# Antibody Fv variants against the cyclin-dependent kinases regulatory subunit

The target is the eukaryotic cyclin-dependent kinases regulatory subunit.

Target sequence: MGEDEGSKQIYYSDKYFDEQYEYRHVTLPRELLKQVPKTHLMSEEEWRSLGVQQSLGWVHYMIHEPEPHILLFRRPLSKDEQK

Starting Fv, numbered sequentially along each chain: VH: EVTLKESGPALVKPTQTLTLTCTFSGFSLSEPIVGVGWIRQPPGKALEWLANILGPGAKHYNPSLKNRLTISKDTSKNQVVLTMTNMDPVDTATYYCARGILSVHDVWGQGTMVTVSS VL: DIQMTQSPSSLSASVGDRVTITCLASEDIDEILAWYQQKPGKAPKLLIYAASNLQSGVPSRFSGSGSGTDYTLTISSLQPEDFATYYCQQLADRPLTFGGGTKVEIK

In silico complex, binder last:
């Protein structure tokens, strides 16, 4: 069953898609809350320094202000994946 | 305008399964971070978060209830369904559905009272 | 689970009073907190998100403040329509727990 393990580790959502992008959100644990920028989008170097581990090409594209510790990522789909 | 409305039985017997439907309008579950959550409130008591589902299908459950809850959606009907198994009189509450941007619930339905008794 | 302790559980006040409601989180939630207003027989209404940001359409007499574990909702000049029960909710960690509520009543 789909089980939510709780928040002691970095949580990676399943991927989701529109016609142009794949998306993922990554939830940082409470121990990292104070290290999350609230006013700028993070570079790859920055979010990797927080311990986020994912393949190349992901862009932190939006801050959800009520829950900035939920990092919103997207990357372009390849032409083969586009509709 | 964004609206949500809960529907389901007003009375359920202990051990039965409760199925609640949230029918909404004014927004779409096709957007990546938009979703619907379920919250309940026993009479005279505090609110309790139950579950949510995002438009793409990501689901999250209250860990204390996760073995009893199933959330699903039908995007074409603008509906989200919550199923809760093995109902008990302590589950008597008003059940709300609400639109969420991720977990922040900005528009709520009017709620539906569910009584669990023999 | 992060527990939210809300105080007082109830208070009596007059129109025009300054009202302060407190939420204490069992762990640091880094301002990832919302406040809701609920009138009898009605659904909750979101007032404040991110501890201090007013939701669209909420009167400016409502304000939120706090950091770490301690958070406050303030109504600077209580109006007749503000007599309700108020809840905080932390959104930092699942389950997304609410405080026990503060009922604001007419004196």
């Amino acid at each position: 069953m789909g089980e939510d393990e709780g928040s002691k580790q970095i949580y990676y959502s399943d991927k989701y898609f529109d016609e142009q992008y794949e998306y993922r959100h990554v939830t940082l644990p409470r121990e990292l809350l104070k290290q999350v920028p609230k006013t700028h989008l993070m570079s790859e170097e920055e979010w990797r320094s927080l311990g986020v581990q994912q393949s190349l090409g992901w862009v932190h594209y939006m801050i959800h202000e009520p829950e900035p510790h939920i990092l919103l990522f997207r990357r372009p789909l390849s032409k083969d994946e586009q509709k | 305008e964004v609206t949500l409305k809960e529907s389901g039985p007003a009375l359920v017997k202990p051990t039965q399964t409760l199925t609640l439907t949230c029918t909404f309008s004014g927004f779409s579950l096709s957007e990546p971070i938009v979703g619907v959550g379920w919250i309940r409130q026993p009479p005279g008591k505090a609110l309790e978060w139950l579950a949510n589902i995002l438009g793409p299908g990501a689901k999250h459950y209250n860990p204390s209830l996760k073995n009893r809850l199933t959330i699903s959606k039908d995007t074409s009907k603008n509906q989200v369904v919550l199923t809760m198994t093995n109902m008990d009189p302590v589950d008597t509450a008003t059940y709300y559905c609400a639109r969420g941007i991720l977990s922040v619930h900005d528009v709520w339905g009017q709620g539906t009272m569910v009584t669990v008794s023999s | 689970d992060i527990q939210m302790t809300q105080s007082p559980s109830s208070l009596s006040a007059s129109v025009g009073d300054r009202v302060t409601i407190t939420c204490l989180a069992s762990e640091d939630i880094d301002e990832i907190l919302a406040w809701y207003q609920q009138k009898p027989g009605k659904a909750p209404k979101l007032l404040i998100y991110a501890a201090s940001n007013l939701q669209s359409g909420v009167p400016s007499r409502f304000s939120g403040s706090g950091s770490g574990t301690d958070y406050t909702l303030t109504i600077s000049s209580l109006q007749p329509e503000d007599f309700a029960t108020y809840y905080c909710q932390q959104l930092a960690d699942r389950p997304l727990t609410f405080g026990g509520g503060t009922k604001v009543e007419i004196k």

All structures and binding effects described here come from computational prediction, and none is measured in an experiment.

## 1. Heavy I101D and light D30Y

Heavy I101D with light D30Y is predicted to destabilize the complex. In the starting design, heavy I101 in CDR-H3 lies against target H64 and forms a backbone hydrogen bond with it. Light D30 in CDR-L1 touches target L33 and forms salt bridges with target K34 and K38. The mutant cannot be placed reliably, so lost packing and lost charge pairing are both only possible causes. The start remains the working design.

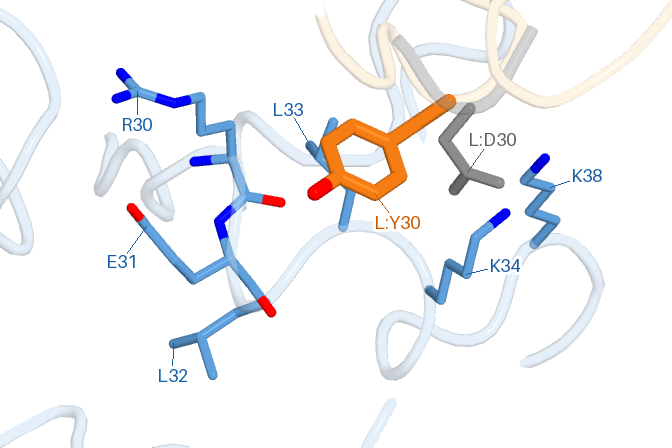
Light D30Y, overlaid on the earlier design's pose, is shown with target R30, E31, L32, L33, K34 and K38 (old side chain gray, new orange, target blue). The close-ups each come from a single predicted structure, whose polar contacts are dashed; the text goes by what most predictions agree on, which may be fewer bonds.

## 2. Light R94H

With light R94H, predicted binding is weaker. This CDR-L3 arginine has no persistent contact with the target, and the mutant's binding position is uncertain, so contacts do not explain the loss. The arginine stays.

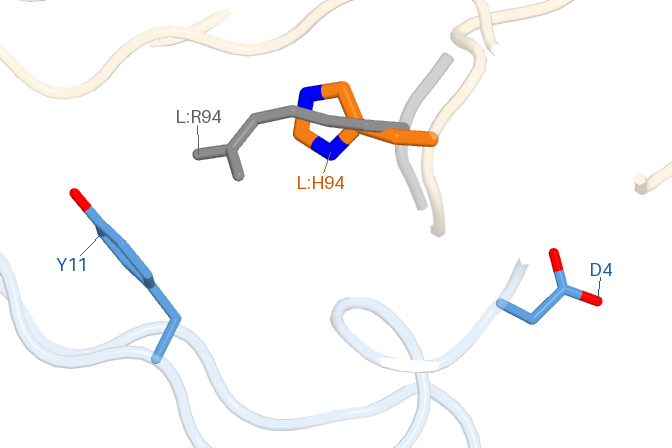
Light R94H is shown with target D4 and Y11.

## 3. Heavy I33L and light E27Y

Heavy I33L plus light E27Y is computed to be favorable. In CDR-H1, the leucine still meets target L72 but gives up the isoleucine's contact with target M62. In CDR-L1, tyrosine packing replaces a salt bridge to target R30. An aromatic ring may suit arginine's broad, flat end, although this mutant cannot separate the two changes. Both enter the working design.

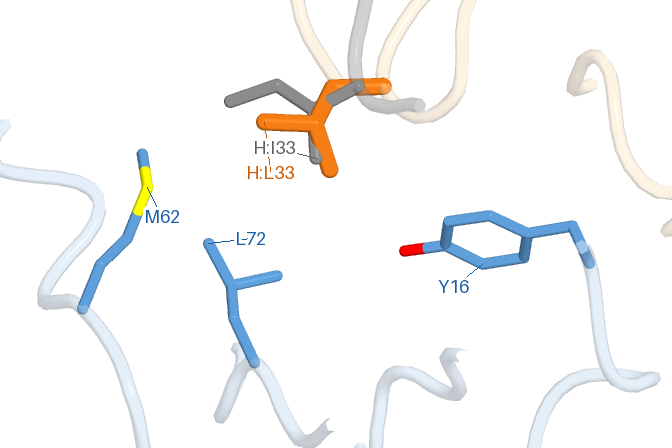
Heavy I33L is shown with target Y16, M62 and L72.

## 4. Light I29L and D93L

Light I29L and D93L send computed binding sharply down. Light I29 in CDR-L1 only grazes target L33, whereas light D93 in CDR-L3 hydrogen-bonds to target S7 and forms a salt bridge with target R30. A leucine side chain can supply neither polar interaction, which may account for the drop, but there is no dependable model of this double mutant. Neither change is kept.

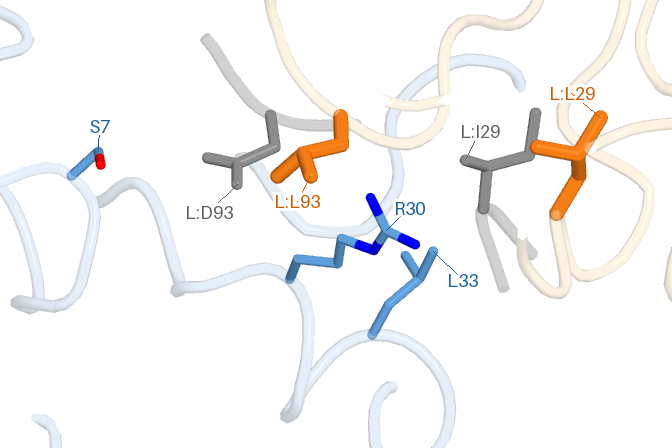
Light D93L and I29L are shown with target S7, R30 and L33.

## 5. Heavy V104L

Heavy V104L is predicted to stabilize the complex substantially. The CDR-H3 valine rests against target P66 and E67, with a backbone hydrogen bond to the latter. The leucine contacts only target P66 in this model, while light E31 gains a salt bridge to target K38. The longer side chain may fit the proline better and help seat the light chain. It joins the working design.

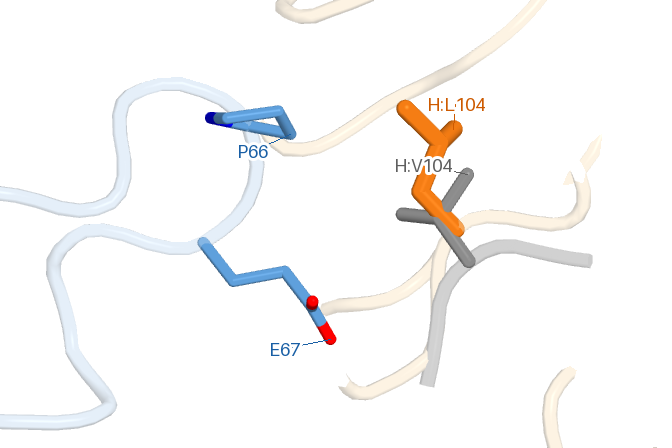
Heavy V104L is shown with target P66 and E67.

## 6. Light I32T, Y49Q and A50L

Combining light I32T, Y49Q and A50L is predicted to be very harmful. Light I32 in CDR-L1 nestles among target L33, E67, P68 and H69, but threonine reaches only E67. In the framework, light Q49 still touches target P66 and adds a hydrogen bond to target E65. In CDR-L2, light L50 presses against target K38, E65 and P68, where alanine made little contact.

Elsewhere, light L91 gains a backbone hydrogen bond to target H69, and light D30 loses one to target K38. Reduced packing at light 32 or crowding at light 50 may outweigh the gains. All three changes are dropped.

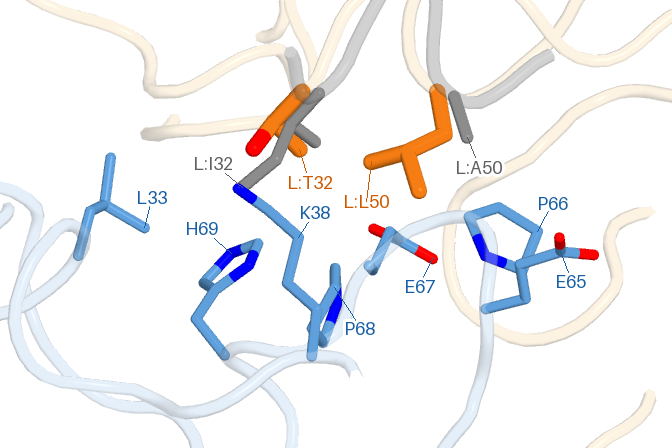
Light I32T and A50L are shown with target L33, K38 and E65 through H69.

## 7. Heavy L33Y, heavy L102W and light Y27V

With heavy L33Y, heavy L102W and light Y27V, predicted binding is much weaker. Beforehand, heavy L33 meets target L72, heavy L102 in CDR-H3 meets target H64 and I70, and light Y27 covers target R30. The mutant has no trustworthy pose. Large rings might overfill the leucine sites, and valine might cover less of the arginine. The working design is unchanged.

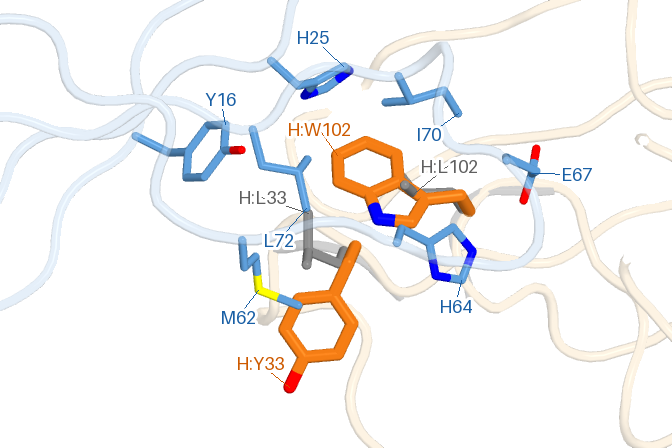
Heavy L102W and L33Y are shown with target Y16, H25, M62, H64, E67, I70 and L72.

## 8. Heavy P56S, heavy Y61F and light N53T

Heavy P56S, heavy Y61F and light N53T together are predicted to be helpful. In CDR-H2, serine keeps the proline's contact with target Y16, and neither ring at heavy 61 engages the target consistently. In CDR-L2, threonine hydrogen-bonds to target E65, which asparagine only brushed. New packing also appears between heavy L33 and target Y16, heavy H60 and target Y11, and light Y49 and target E65. The gain cannot be assigned to one change, and all three are carried forward.

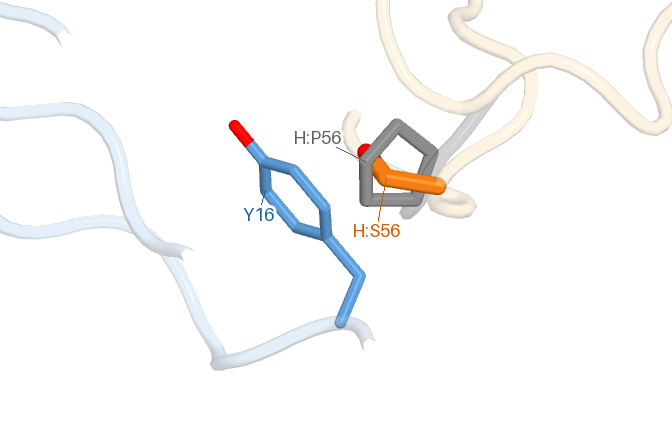
Heavy P56S is shown with target Y16.

## 9. Heavy L102H, light E31Y and light D93Y

The mutant carrying heavy L102H, light E31Y and light D93Y is computed to be highly unfavorable. It replaces the leucine lying against target H25, H64 and I70 with a more polar ring, and removes the acids paired with target K38 and R30. Any of these could matter, but the new contacts cannot be modelled with confidence. The mutant is set aside.

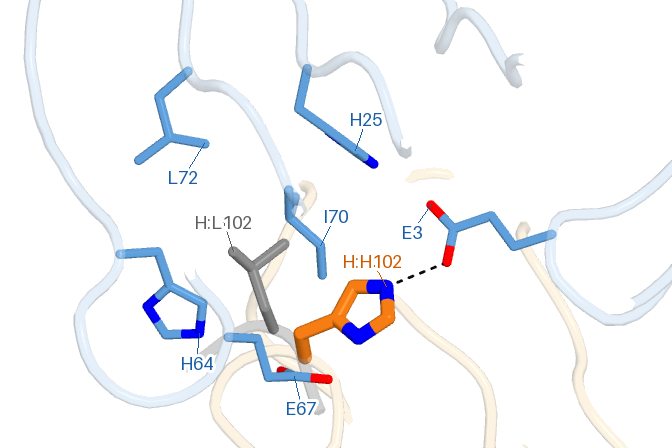
Heavy L102H is shown with target E3, H25, H64, E67, I70 and L72.

## 10. Heavy L102E

Heavy L102E alone is predicted to destabilize the complex greatly. Like leucine, glutamate touches target H64 and I70, and its contact with target H25 becomes a hydrogen bond. Meanwhile, heavy L33 loses target Y16 and light A50 loses target E65. The new bond probably cannot repay the cost of removing water from a charge in this partly nonpolar site. Leucine is retained.

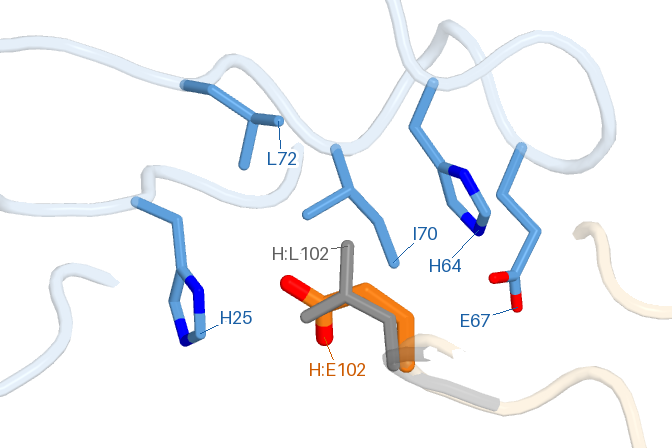
Heavy L102E is shown with target H25, H64, E67, I70 and L72.

## 11. Light Y27E

Light Y27E restores the starting residue, and computed binding goes down. Glutamate keeps contact with target R30 and adds a salt bridge to it, but light D30 loses its bridge to target K34. That loss, or the missing aromatic surface, may outweigh the new charge pair. The working design keeps tyrosine.

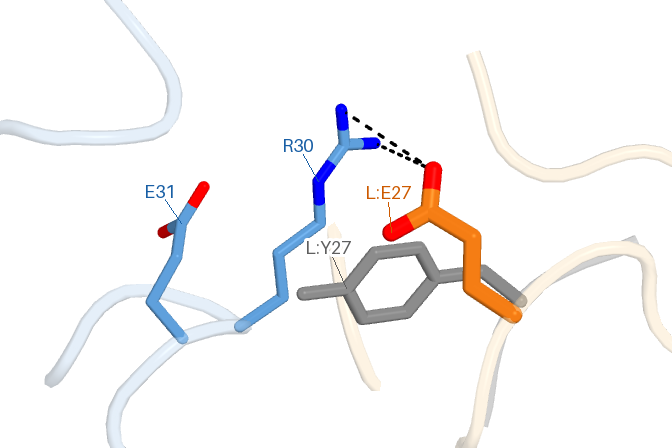
Light Y27E is shown with target R30 and E31.

## 12. Light I29V

Light I29V is predicted to be harmless, with no clear gain. Both side chains merely skim target L33. Light L91 gains a backbone hydrogen bond to target H69, perhaps offsetting the contacts lost between light E31 and target K38 and between light Y49 and target E65. The change is not adopted.

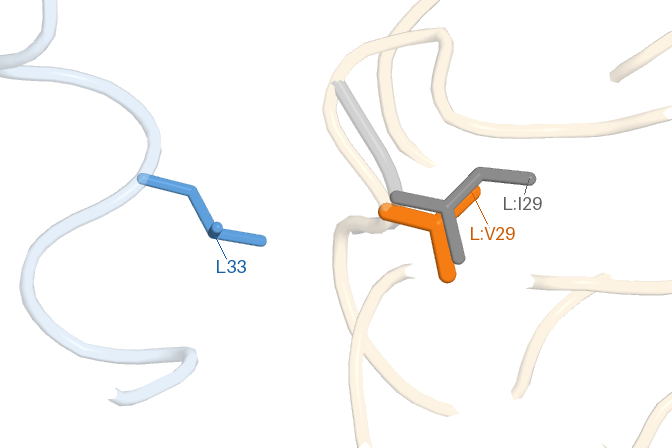
Light I29V is shown with target L33.

## 13. Light Y27E and D93E

Light Y27E with light D93E is computed to be unfavorable. Both glutamates lie against target R30 and form salt bridges with it, as light D93 already did. Since light Y27E is unfavorable alone, the longer acid at light 93 need not be responsible. Extra negative charge around this arginine does not appear to replace the tyrosine, and neither change is kept.

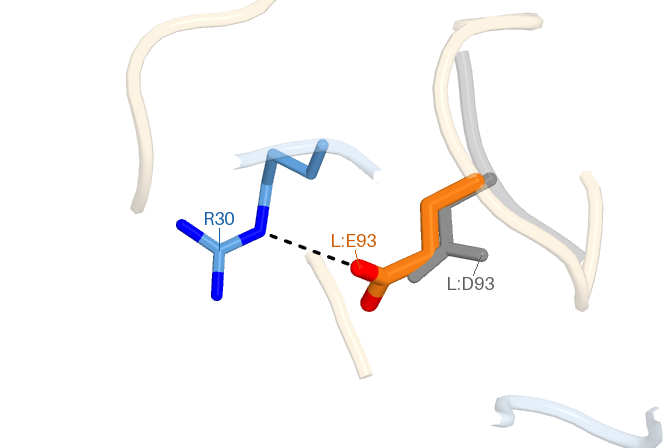
Light D93E is shown with target R30.

## 14. Heavy P32V and light Y27N

Heavy P32V and light Y27N make predicted binding far weaker. In CDR-H1, valine touches target Y16 as proline did. The asparagine trades tyrosine's packing against target R30 for a hydrogen bond, and light L91 gains a backbone hydrogen bond to target H69. Loss of the aromatic ring or of proline's rigidity could explain the result. The working design stands.

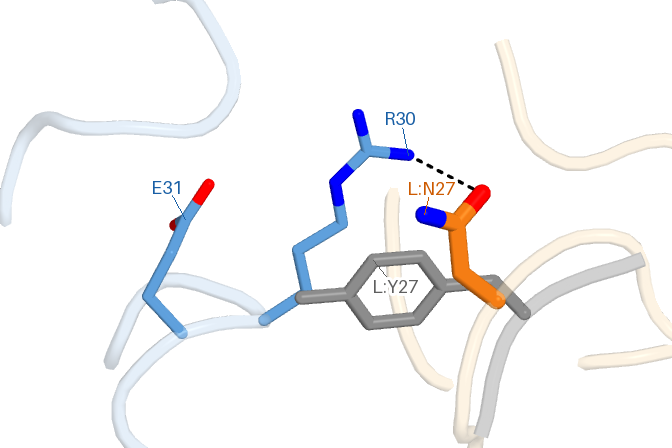
Light Y27N is shown with target R30 and E31.

## 15. Heavy S56I

Heavy S56I leaves computed binding about the same. Isoleucine contacts target Y16, as serine and proline do, while heavy L33 loses touch with target L72. This position seems to tolerate quite different side chains. Serine stays.

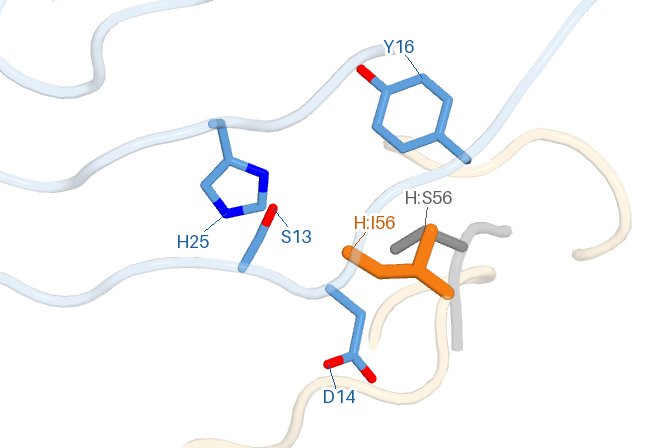
Heavy S56I is shown with target S13, D14, Y16 and H25.

## 16. Light Y49H

Light Y49H is predicted to be neutral. The smaller ring still meets target P66, but both it and light A50 lose contact with target E65, while light L91 gains a backbone hydrogen bond to target H69. Either ring may be enough against the proline. Tyrosine is retained.

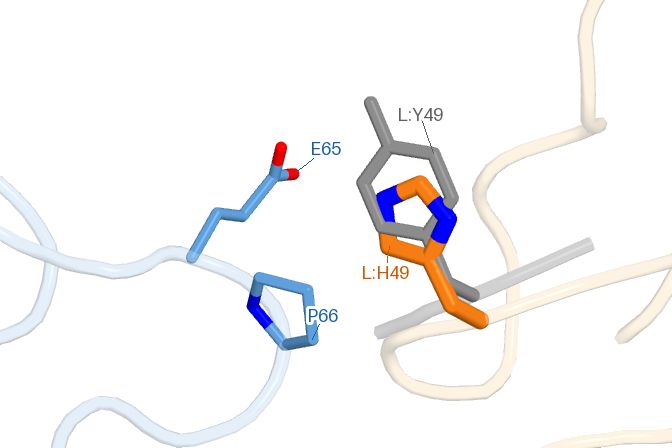
Light Y49H is shown with target E65 and P66.

## The resulting design

The best design overall is mutant 8, which carries heavy I33L, P56S, Y61F and V104L with light E27Y and N53T. Its predicted binding is much stronger than that of the start, and its interface is modelled with confidence.

Final sequence: VH: EVTLKESGPALVKPTQTLTLTCTFSGFSLSEPLVGVGWIRQPPGKALEWLANILGSGAKHFNPSLKNRLTISKDTSKNQVVLTMTNMDPVDTATYYCARGILSLHDVWGQGTMVTVSS VL: DIQMTQSPSSLSASVGDRVTITCLASYDIDEILAWYQQKPGKAPKLLIYAASTLQSGVPSRFSGSGSGTDYTLTISSLQPEDFATYYCQQLADRPLTFGGGTKVEIK

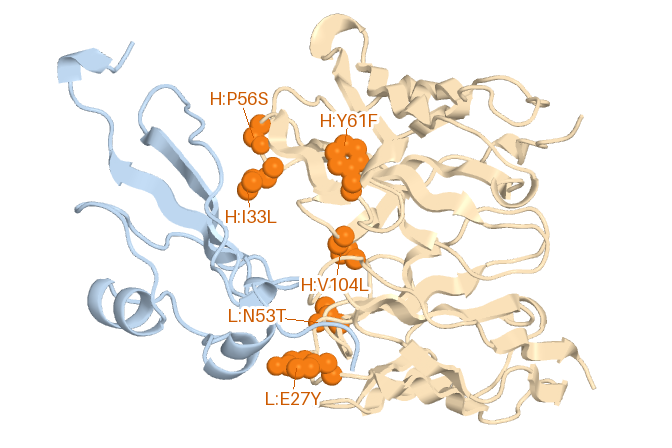
The whole final complex is shown with the target pale blue, the binder pale orange and the side chains that differ from the start as orange spheres.

## What this target wants from a binder

The predictions favor medium-sized nonpolar side chains around the target loop from H64 to H69 and the neighboring strands. The clearest cases, each tested alone, are leucine over valine at heavy 104, against target P66, and leucine over glutamate at heavy 102, against target H25, H64 and I70. Heavy L33, heavy I101 and light I32 extend this packing. Hydrogen bonds link heavy S103 to target E67, light T53 to target E65, and the backbone of light A92 to target H69.

At the target's basic patch, the favored design pairs light D28, D30 and E31 with target K34 and K38, and surrounds target R30 with an acid at light 93 and a tyrosine at light 27. The predictions also prefer arginine to histidine at light 94, for reasons the contacts do not reveal. Heavy 56 and light 29 and 49 allow some variation.

The predictions argue against an acid at heavy 102 or in place of light Y27. Less certainly, because the changes come in groups, they argue against large rings at heavy 33 and 102, a small polar residue at light 32, and removing the acids at light 30 and 93. An added hydrogen bond or salt bridge does not by itself mean stronger predicted binding, especially when it costs a well-fitting nonpolar surface.